# A nanobody against a SnoaL-like domain protein

The surface covered by this nanobody is a largely hydrophobic stretch of helices, strands and loops on a SnoaL-like domain-containing protein from Actinomycetes. All structures and binding outcomes here are computed predictions, with no measured affinities behind them.

Target sequence: MTDIHAQDLAARYIALWIEPDVESRRRAIQELWVEGGTHILQPPQEIREIAAGLGFDSTTLQAHGHDELDVRVTRSYERFVAPGQFTFRARGNAVRLHDIVKFDWEMVPVGGGEAVGSGLEVLVLDENGRITADYMFPGI

Starting nanobody: DVQLVESGGGLVQPGGSLRLSCAASESLIFLKVMAWYRQGPGEQRELVAVINPYLPLLYADSVKGRFTISRDNAKNMVYLLMSNLRPEDTAVYYCNRGPTGPWGQGTQVTVSS

Predicted starting complex, target first:
Amino acid sequence: MTDIHAQDLAARYIALWIEPDVESRRRAIQELWVEGGTHILQPPQEIREIAAGLGFDSTTLQAHGHDELDVRVTRSYERFVAPGQFTFRARGNAVRLHDIVKFDWEMVPVGGGEAVGSGLEVLVLDENGRITADYMFPGI
Amino acid sequence: DVQLVESGGGLVQPGGSLRLSCAASESLIFLKVMAWYRQGPGEQRELVAVINPYLPLLYADSVKGRFTISRDNAKNMVYLLMSNLRPEDTAVYYCNRGPTGPWGQGTQVTVSS
Repeated sequence: MTDIHAQDLAARYIALWIEPDVESRRRAIQELWVEGGTHILQPPQEIREIAAGLGFDSTTLQAHGHDELDVRVTRSYERFVAPGQFTFRARGNAVRLHDIVKFDWEMVPVGGGEAVGSGLEVLVLDENGRITADYMFPGI
Repeated sequence: DVQLVESGGGLVQPGGSLRLSCAASESLIFLKVMAWYRQGPGEQRELVAVINPYLPLLYADSVKGRFTISRDNAKNMVYLLMSNLRPEDTAVYYCNRGPTGPWGQGTQVTVSS
């Protein structure tokens, strides 16, 4: 069984979300997730409560498999990173417990300054260190 | 709280187009839920469109396919592009963070020949 150090995995994971090259993003997704891997995002509670009051049908965003992950990551890159004002980084607190890795991440100004957003990532790994399920909690 | 200033309203003919703007005093509105509402004469304020960083865009059934909500992160602006306008779209339009106040002055849209 190949172990992946939690800190290295968190860095490689975040590098995907800030990668400008479409083909490089696709390749990183295939290296990080198993073929049927998932990414499930839960918005912060305040956003979920407002959305429910405004008539949203669902309060989670999900991607299943590499094609949907590619769409999910590409949209995030285009929305948050491509404009050139912000980027993401891991907070350096990654830890592993059995087949789970968790860490915090931050959205930060490119030119420096305080983080403007943050979240918790929980990655479930297979025996080869690839992601089977990814749970993203923005606003934590 | 955040000051939100609506603009871009006016008199327009049926079938016409208009773009409303919402200027926010708070930066980073692209990380927030922002919504457009409208209130016609003698009517309750109703939701028109919602934009947020996580979930899909939401539109009232009466405006789907005709209205588009968007934002400009660099200018800290939210927009409502209204196309194929009808007399029943006549209302004061407001932007807000959610279904409760405080409310700004709004911007009047009048669709009339």

Residues are numbered sequentially along each chain, not by an antibody scheme. Initially, the binder's CDR1 lies against target Phe80, Phe86, Met107 and Val116, while CDR2 reaches from target Pro43 and Ile47 to Leu54 and Phe56. Each candidate is built on, and compared with, the best design so far, called the template.

## The aromatic patches and nearby binder loops

With isoleucine in place of Phe30 and tryptophan in place of Tyr59, the first candidate is more likely to bind, by the model. In CDR1, Ile30 keeps target Phe80 but gives up Phe86 and Met107. In CDR2, Trp59 packs against target Phe56, where tyrosine had no stable contact. The larger ring plausibly helps, though neither edit is tested alone. Both enter the template.

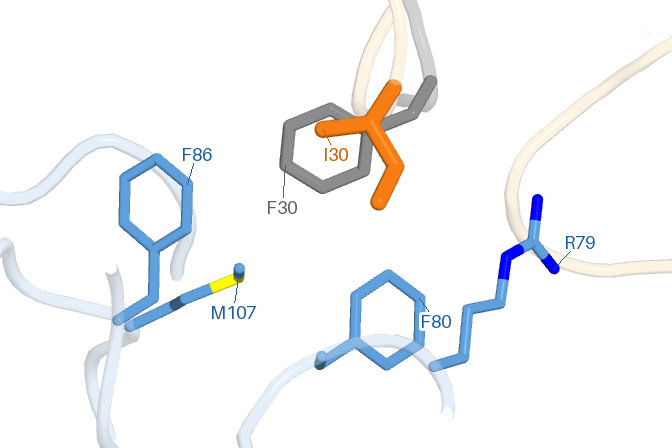
Isoleucine in place of Phe30, with target Arg79, Phe80, Phe86 and Met107; close-ups show the old side chain gray, the new one orange and target residues blue. Only one of the repeated predictions is pictured each time, with dashes for its possible hydrogen bonds; a bond that most other predictions lack is treated as absent in the text.

Proline in place of Leu57 raises the modelled likelihood of binding and is carried forward. Leucine only grazes target Phe56 and proline makes no lasting contact, so contacts do not explain the gain. Proline may stiffen CDR2 in a useful shape.

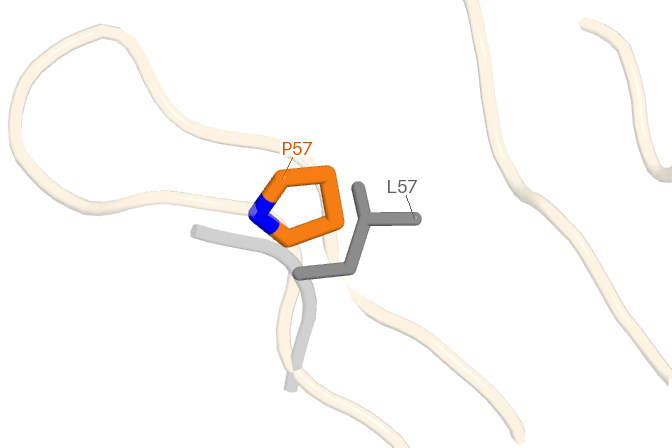
Proline in place of Leu57, with no target residue near enough to draw.

A candidate with isoleucine in place of Leu28, leucine in place of Ile30 and tyrosine in place of Val50 is predicted to be much less likely to bind. Binder residue 28 loses target Phe86, and residue 30 trades target Arg79 and Phe80 for Phe86 and Val116. Tyr50 packs on target Ile50, which valine only brushes, but Trp59 leaves target Phe56.

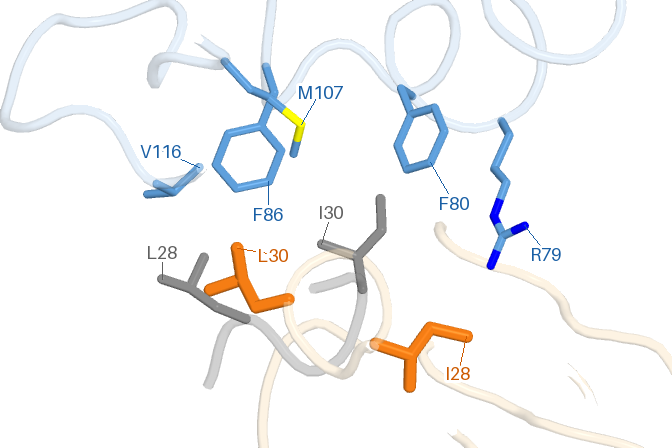
Leucine in place of Ile30 and isoleucine in place of Leu28, with target Arg79, Phe80, Phe86, Met107 and Val116.

Arginine in place of Leu31, together with serine in place of Trp59, makes binding far less likely in the model. Arg31 loses leucine's packing on target Met107 and Val116, and Ser59 hardly reaches target Phe56. Both edits put polar groups against nonpolar surface, and either could be responsible.

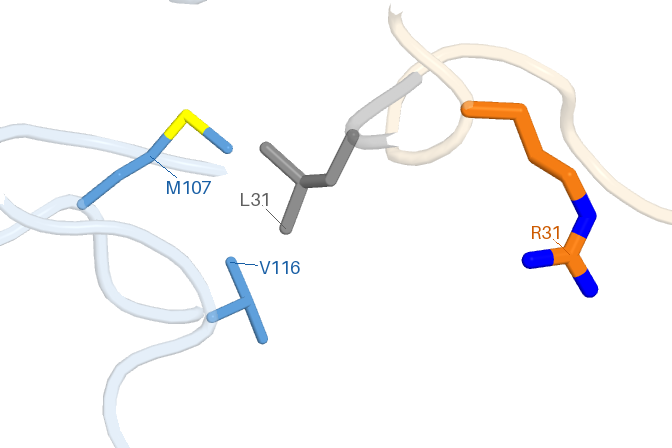
Arginine in place of Leu31, with target Met107 and Val116.

## CDR2 and the surface around target Ile47

Given isoleucine in place of Val50 and glutamate in place of Pro56, the binder is much less likely to bind, by the model. Its Ile50 gains target Leu54, and Glu56 exchanges proline's packing on target Leu61 for a salt bridge to Arg75. Meanwhile, Trp59 loses target Phe56. The new ion pair apparently cannot offset the disturbed packing.

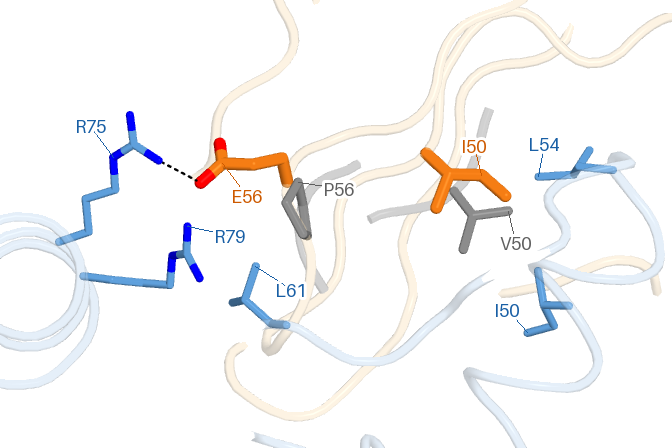
Isoleucine in place of Val50 and glutamate in place of Pro56, with target Ile50, Leu54, Leu61, Arg75 and Arg79.

Phenylalanine in place of Pro53 and glutamate in place of Leu55 sharply lower the predicted chance of binding. The model cannot place this candidate reliably, so its contacts are unknown. In the template, Pro53 makes a backbone hydrogen bond to target Arg79, and Leu55 nestles among target Pro43, Ile47, Thr59, Thr60 and Leu61. Burying a charge there would probably be costly.

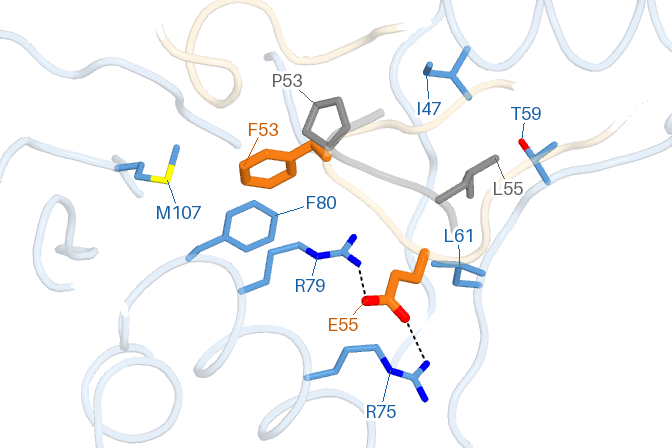
Glutamate in place of Leu55 and phenylalanine in place of Pro53, with target Ile47, Thr59, Leu61, Arg79 and Phe80.

Methionine in place of Leu31, glutamine in place of Leu55 and tyrosine in place of Pro56 leave the binder far less likely to bind, by the model. Again the docking is uncertain. All three original residues make nonpolar contacts, including Pro56 with target Leu61. A polar residue 55 is a suspect shared with the previous candidate, but is not isolated.

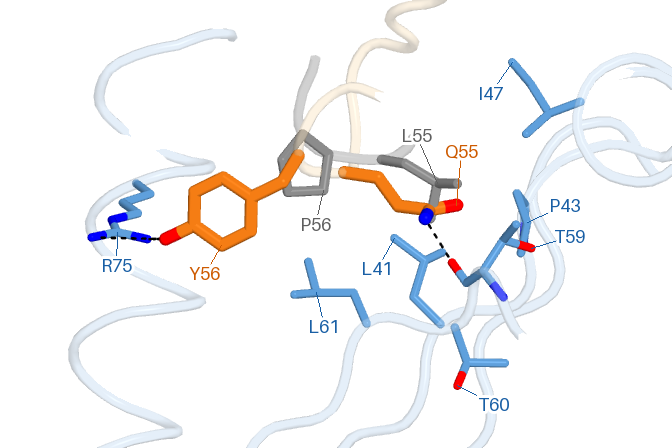
Glutamine in place of Leu55 and tyrosine in place of Pro56, with target Pro43, Ile47, Thr59, Thr60 and Leu61.

With phenylalanine in place of Leu55 alone, predicted binding becomes much less likely. The ring keeps target Pro43, Ile47 and Leu61 but loses Thr59 and Thr60, and Trp59 parts from target Phe56. Hydrophobicity seems insufficient here, as the bulkier ring may displace the loop.

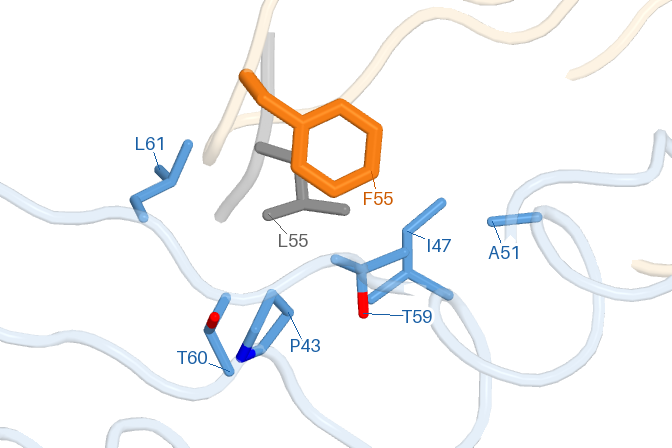
Phenylalanine in place of Leu55, with target Pro43, Ile47, Thr59, Thr60 and Leu61.

Asparagine in place of Leu28, isoleucine in place of Leu55 and threonine in place of Gly98 give a candidate more likely to bind, by the model. Asn28 retains target Phe86. Ile55 keeps target Pro43, Ile47 and Thr59 while dropping Thr60 and Leu61. In CDR3, neither residue at position 98 holds a target contact. The contacts leave the gain unexplained, and all three edits join the template.

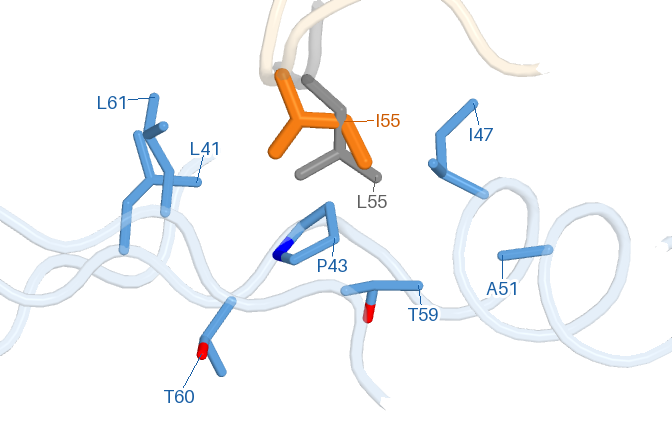
Isoleucine in place of Leu55, with target Pro43, Ile47, Thr59, Thr60 and Leu61.

Glutamate in place of Asn52 greatly reduces the computed likelihood of binding. Both side chains touch target Ile47, but Tyr54 now loses target Pro43 and Ile47, and Trp59 loses target Phe56. A longer, charged residue beside this nonpolar surface may unsettle the whole loop.

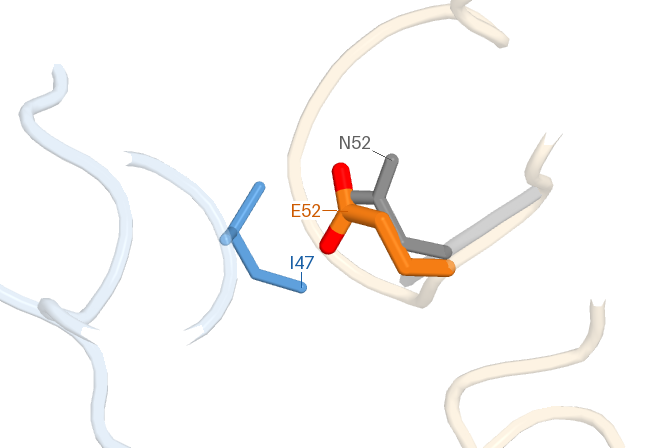
Glutamate in place of Asn52, with target Ile47.

The model rates a candidate with leucine in place of Val50 and phenylalanine in place of Tyr54 less likely to bind. Leu50 packs more fully on target Ile50, and Phe54 keeps tyrosine's partners, target Pro43, Pro44, Ile47 and Pro138. Ile30 loses target Arg79. The missing hydroxyl or the added bulk might matter, but the contacts do not say which.

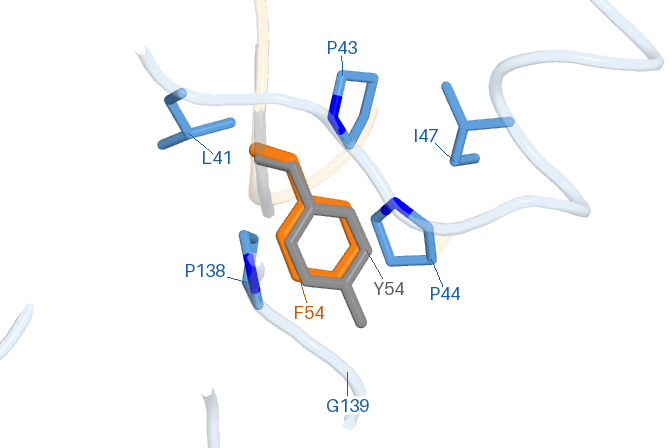
Phenylalanine in place of Tyr54, with target Pro43, Pro44, Ile47 and Pro138.

## Around target Arg79, Phe80 and Phe86

Serine in place of Asn28 and valine in place of Ile30 make modelled binding less likely. Ser28 only skims target Phe86. Val30 keeps target Phe80 and gains Phe86 and Met107, but loses Arg79, so a wider spread of contacts need not help.

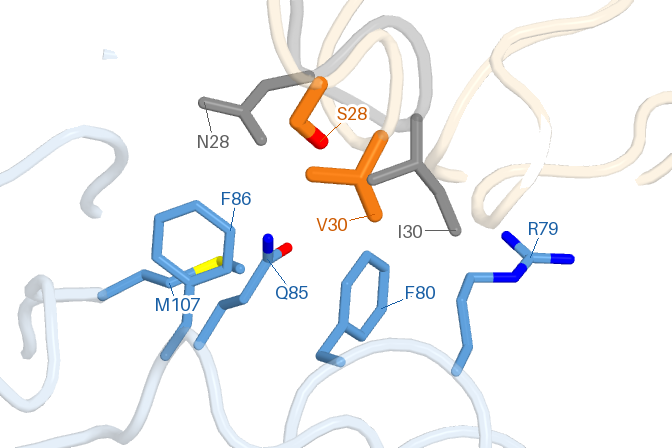
Valine in place of Ile30 and serine in place of Asn28, with target Arg79, Phe80, Phe86 and Met107.

With glutamine in place of Asn28 and tryptophan in place of Pro53, the candidate is less likely to bind, by the model. Gln28 loses target Phe86. Whereas proline now just grazes target Arg79 and Phe80, Trp53 packs on Phe80, Met107 and Val116. Leu31 loses the latter two, suggesting that the ring merely displaces an existing contact.

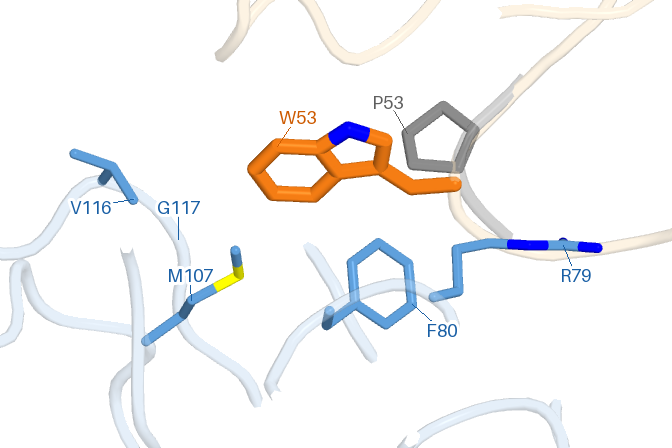
Tryptophan in place of Pro53, with target Arg79, Phe80, Met107 and Val116.

Threonine in place of Asn28 and leucine in place of Ile55 lower the predicted likelihood of binding. Leu55 regains target Thr60 and Leu61, but Thr28 loses target Phe86, and Ile30 shifts from target Arg79 toward Phe86. Either edit could account for the decline.

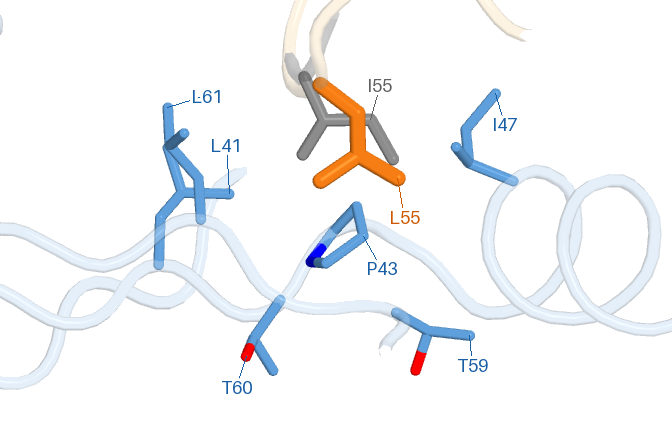
Leucine in place of Ile55, with target Pro43, Ile47, Thr59, Thr60 and Leu61.

## From target Pro43 to Phe56

Alanine in place of Val50 is less likely to bind, by the model. Both residues make only slight contact with target Ile50, while the binder's Ile30 trades target Arg79 for Met107. Since candidates with larger residues here also fall behind, valine may be the right size to support CDR2.

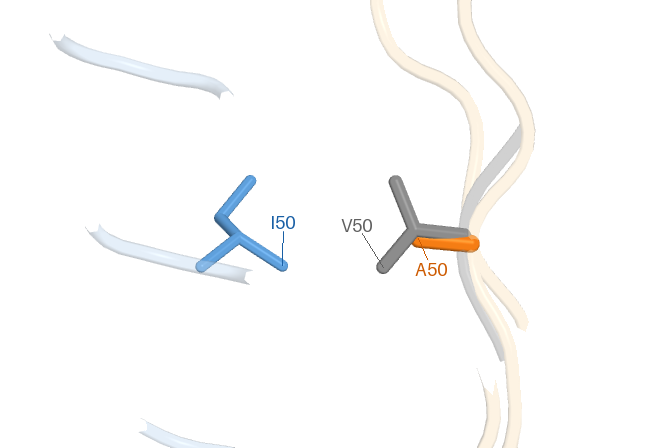
Alanine in place of Val50, with target Ile50.

For tryptophan in place of Tyr54 and isoleucine in place of Leu58, the model finds binding less likely. Trp54 keeps target Pro44, Ile47 and Pro138 but loses Pro43, perhaps because the larger ring fits less well. Ile58 adds target Leu54 to leucine's partners, Ala51 and Phe56, without an overall benefit.

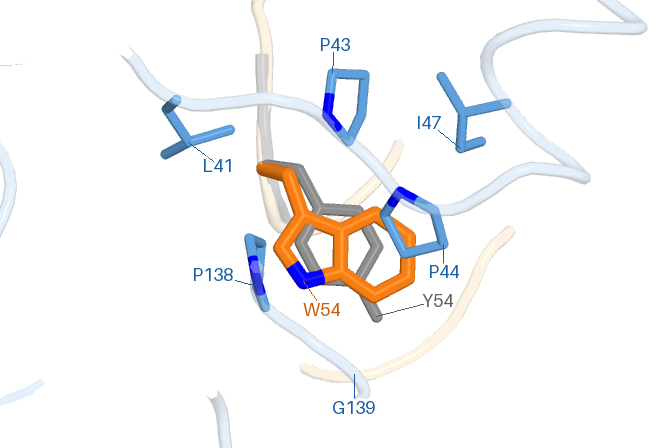
Tryptophan in place of Tyr54, with target Pro43, Pro44, Ile47 and Pro138.

Phenylalanine in place of Ile30, leucine in place of Ile55 and tyrosine in place of Trp59 restore three starting residues and make predicted binding far less likely. Phe30 swaps target Arg79 for Phe86, Leu55 adds target Thr60, and Tyr59 loses target Phe56, only brushing Leu54. This supports the three earlier edits as a group.

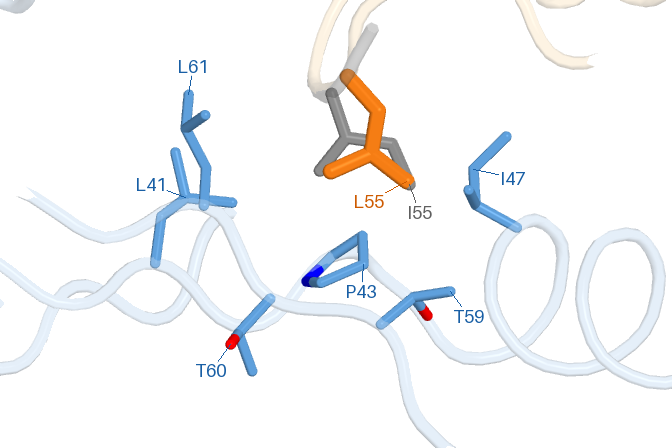
Leucine in place of Ile55, with target Pro43, Ile47, Thr59, Thr60 and Leu61.

## What the target favors

The best design carries Asn28, Ile30, Ile55, Pro57, Trp59 and Thr98. By the model, it is far more likely to bind than the starting nanobody, and its interface is confidently predicted, although binder Arg71 remains near the like-charged target Arg79.

Final nanobody: DVQLVESGGGLVQPGGSLRLSCAASESNIILKVMAWYRQGPGEQRELVAVINPYIPPLWADSVKGRFTISRDNAKNMVYLLMSNLRPEDTAVYYCNRTPTGPWGQGTQVTVSS

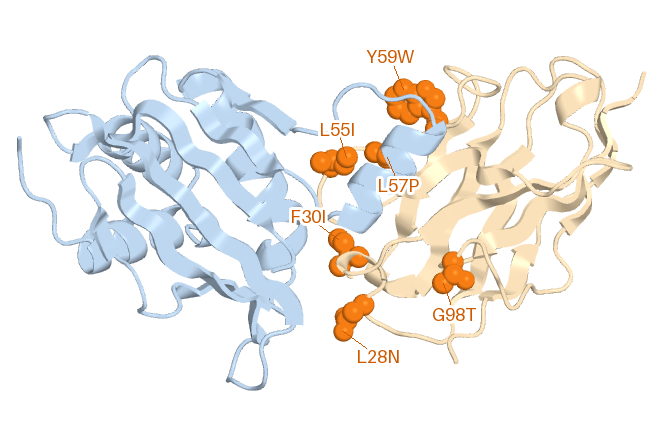
The final complex, with the target pale blue, the binder pale orange and side chains that differ from the start as orange spheres.

The predictions favor closely fitted, mostly nonpolar packing. In CDR2, that means tyrosine at 54 against target Pro43, Pro44, Ile47 and Pro138, a branched aliphatic residue at 55, and proline at 56 against target Leu61. Leu58 and Trp59 cover target Phe56, and the tryptophan's contact is missing from every steep decline that yields a reliable structure. Val50, neutral Asn52 and Pro57 may help shape the loop. In CDR1, the predictions favor Ile30 on target Arg79 and Phe80, Leu31 on target Phe80, Phe86, Met107 and Val116, and Asn28 on target Phe86, though these preferences rest on combined edits.

They disfavor glutamate at binder position 52 and phenylalanine at 55 and, less certainly, charges at 31, 55 and 56, a smaller residue at 59, and new contacts made at the expense of existing packing.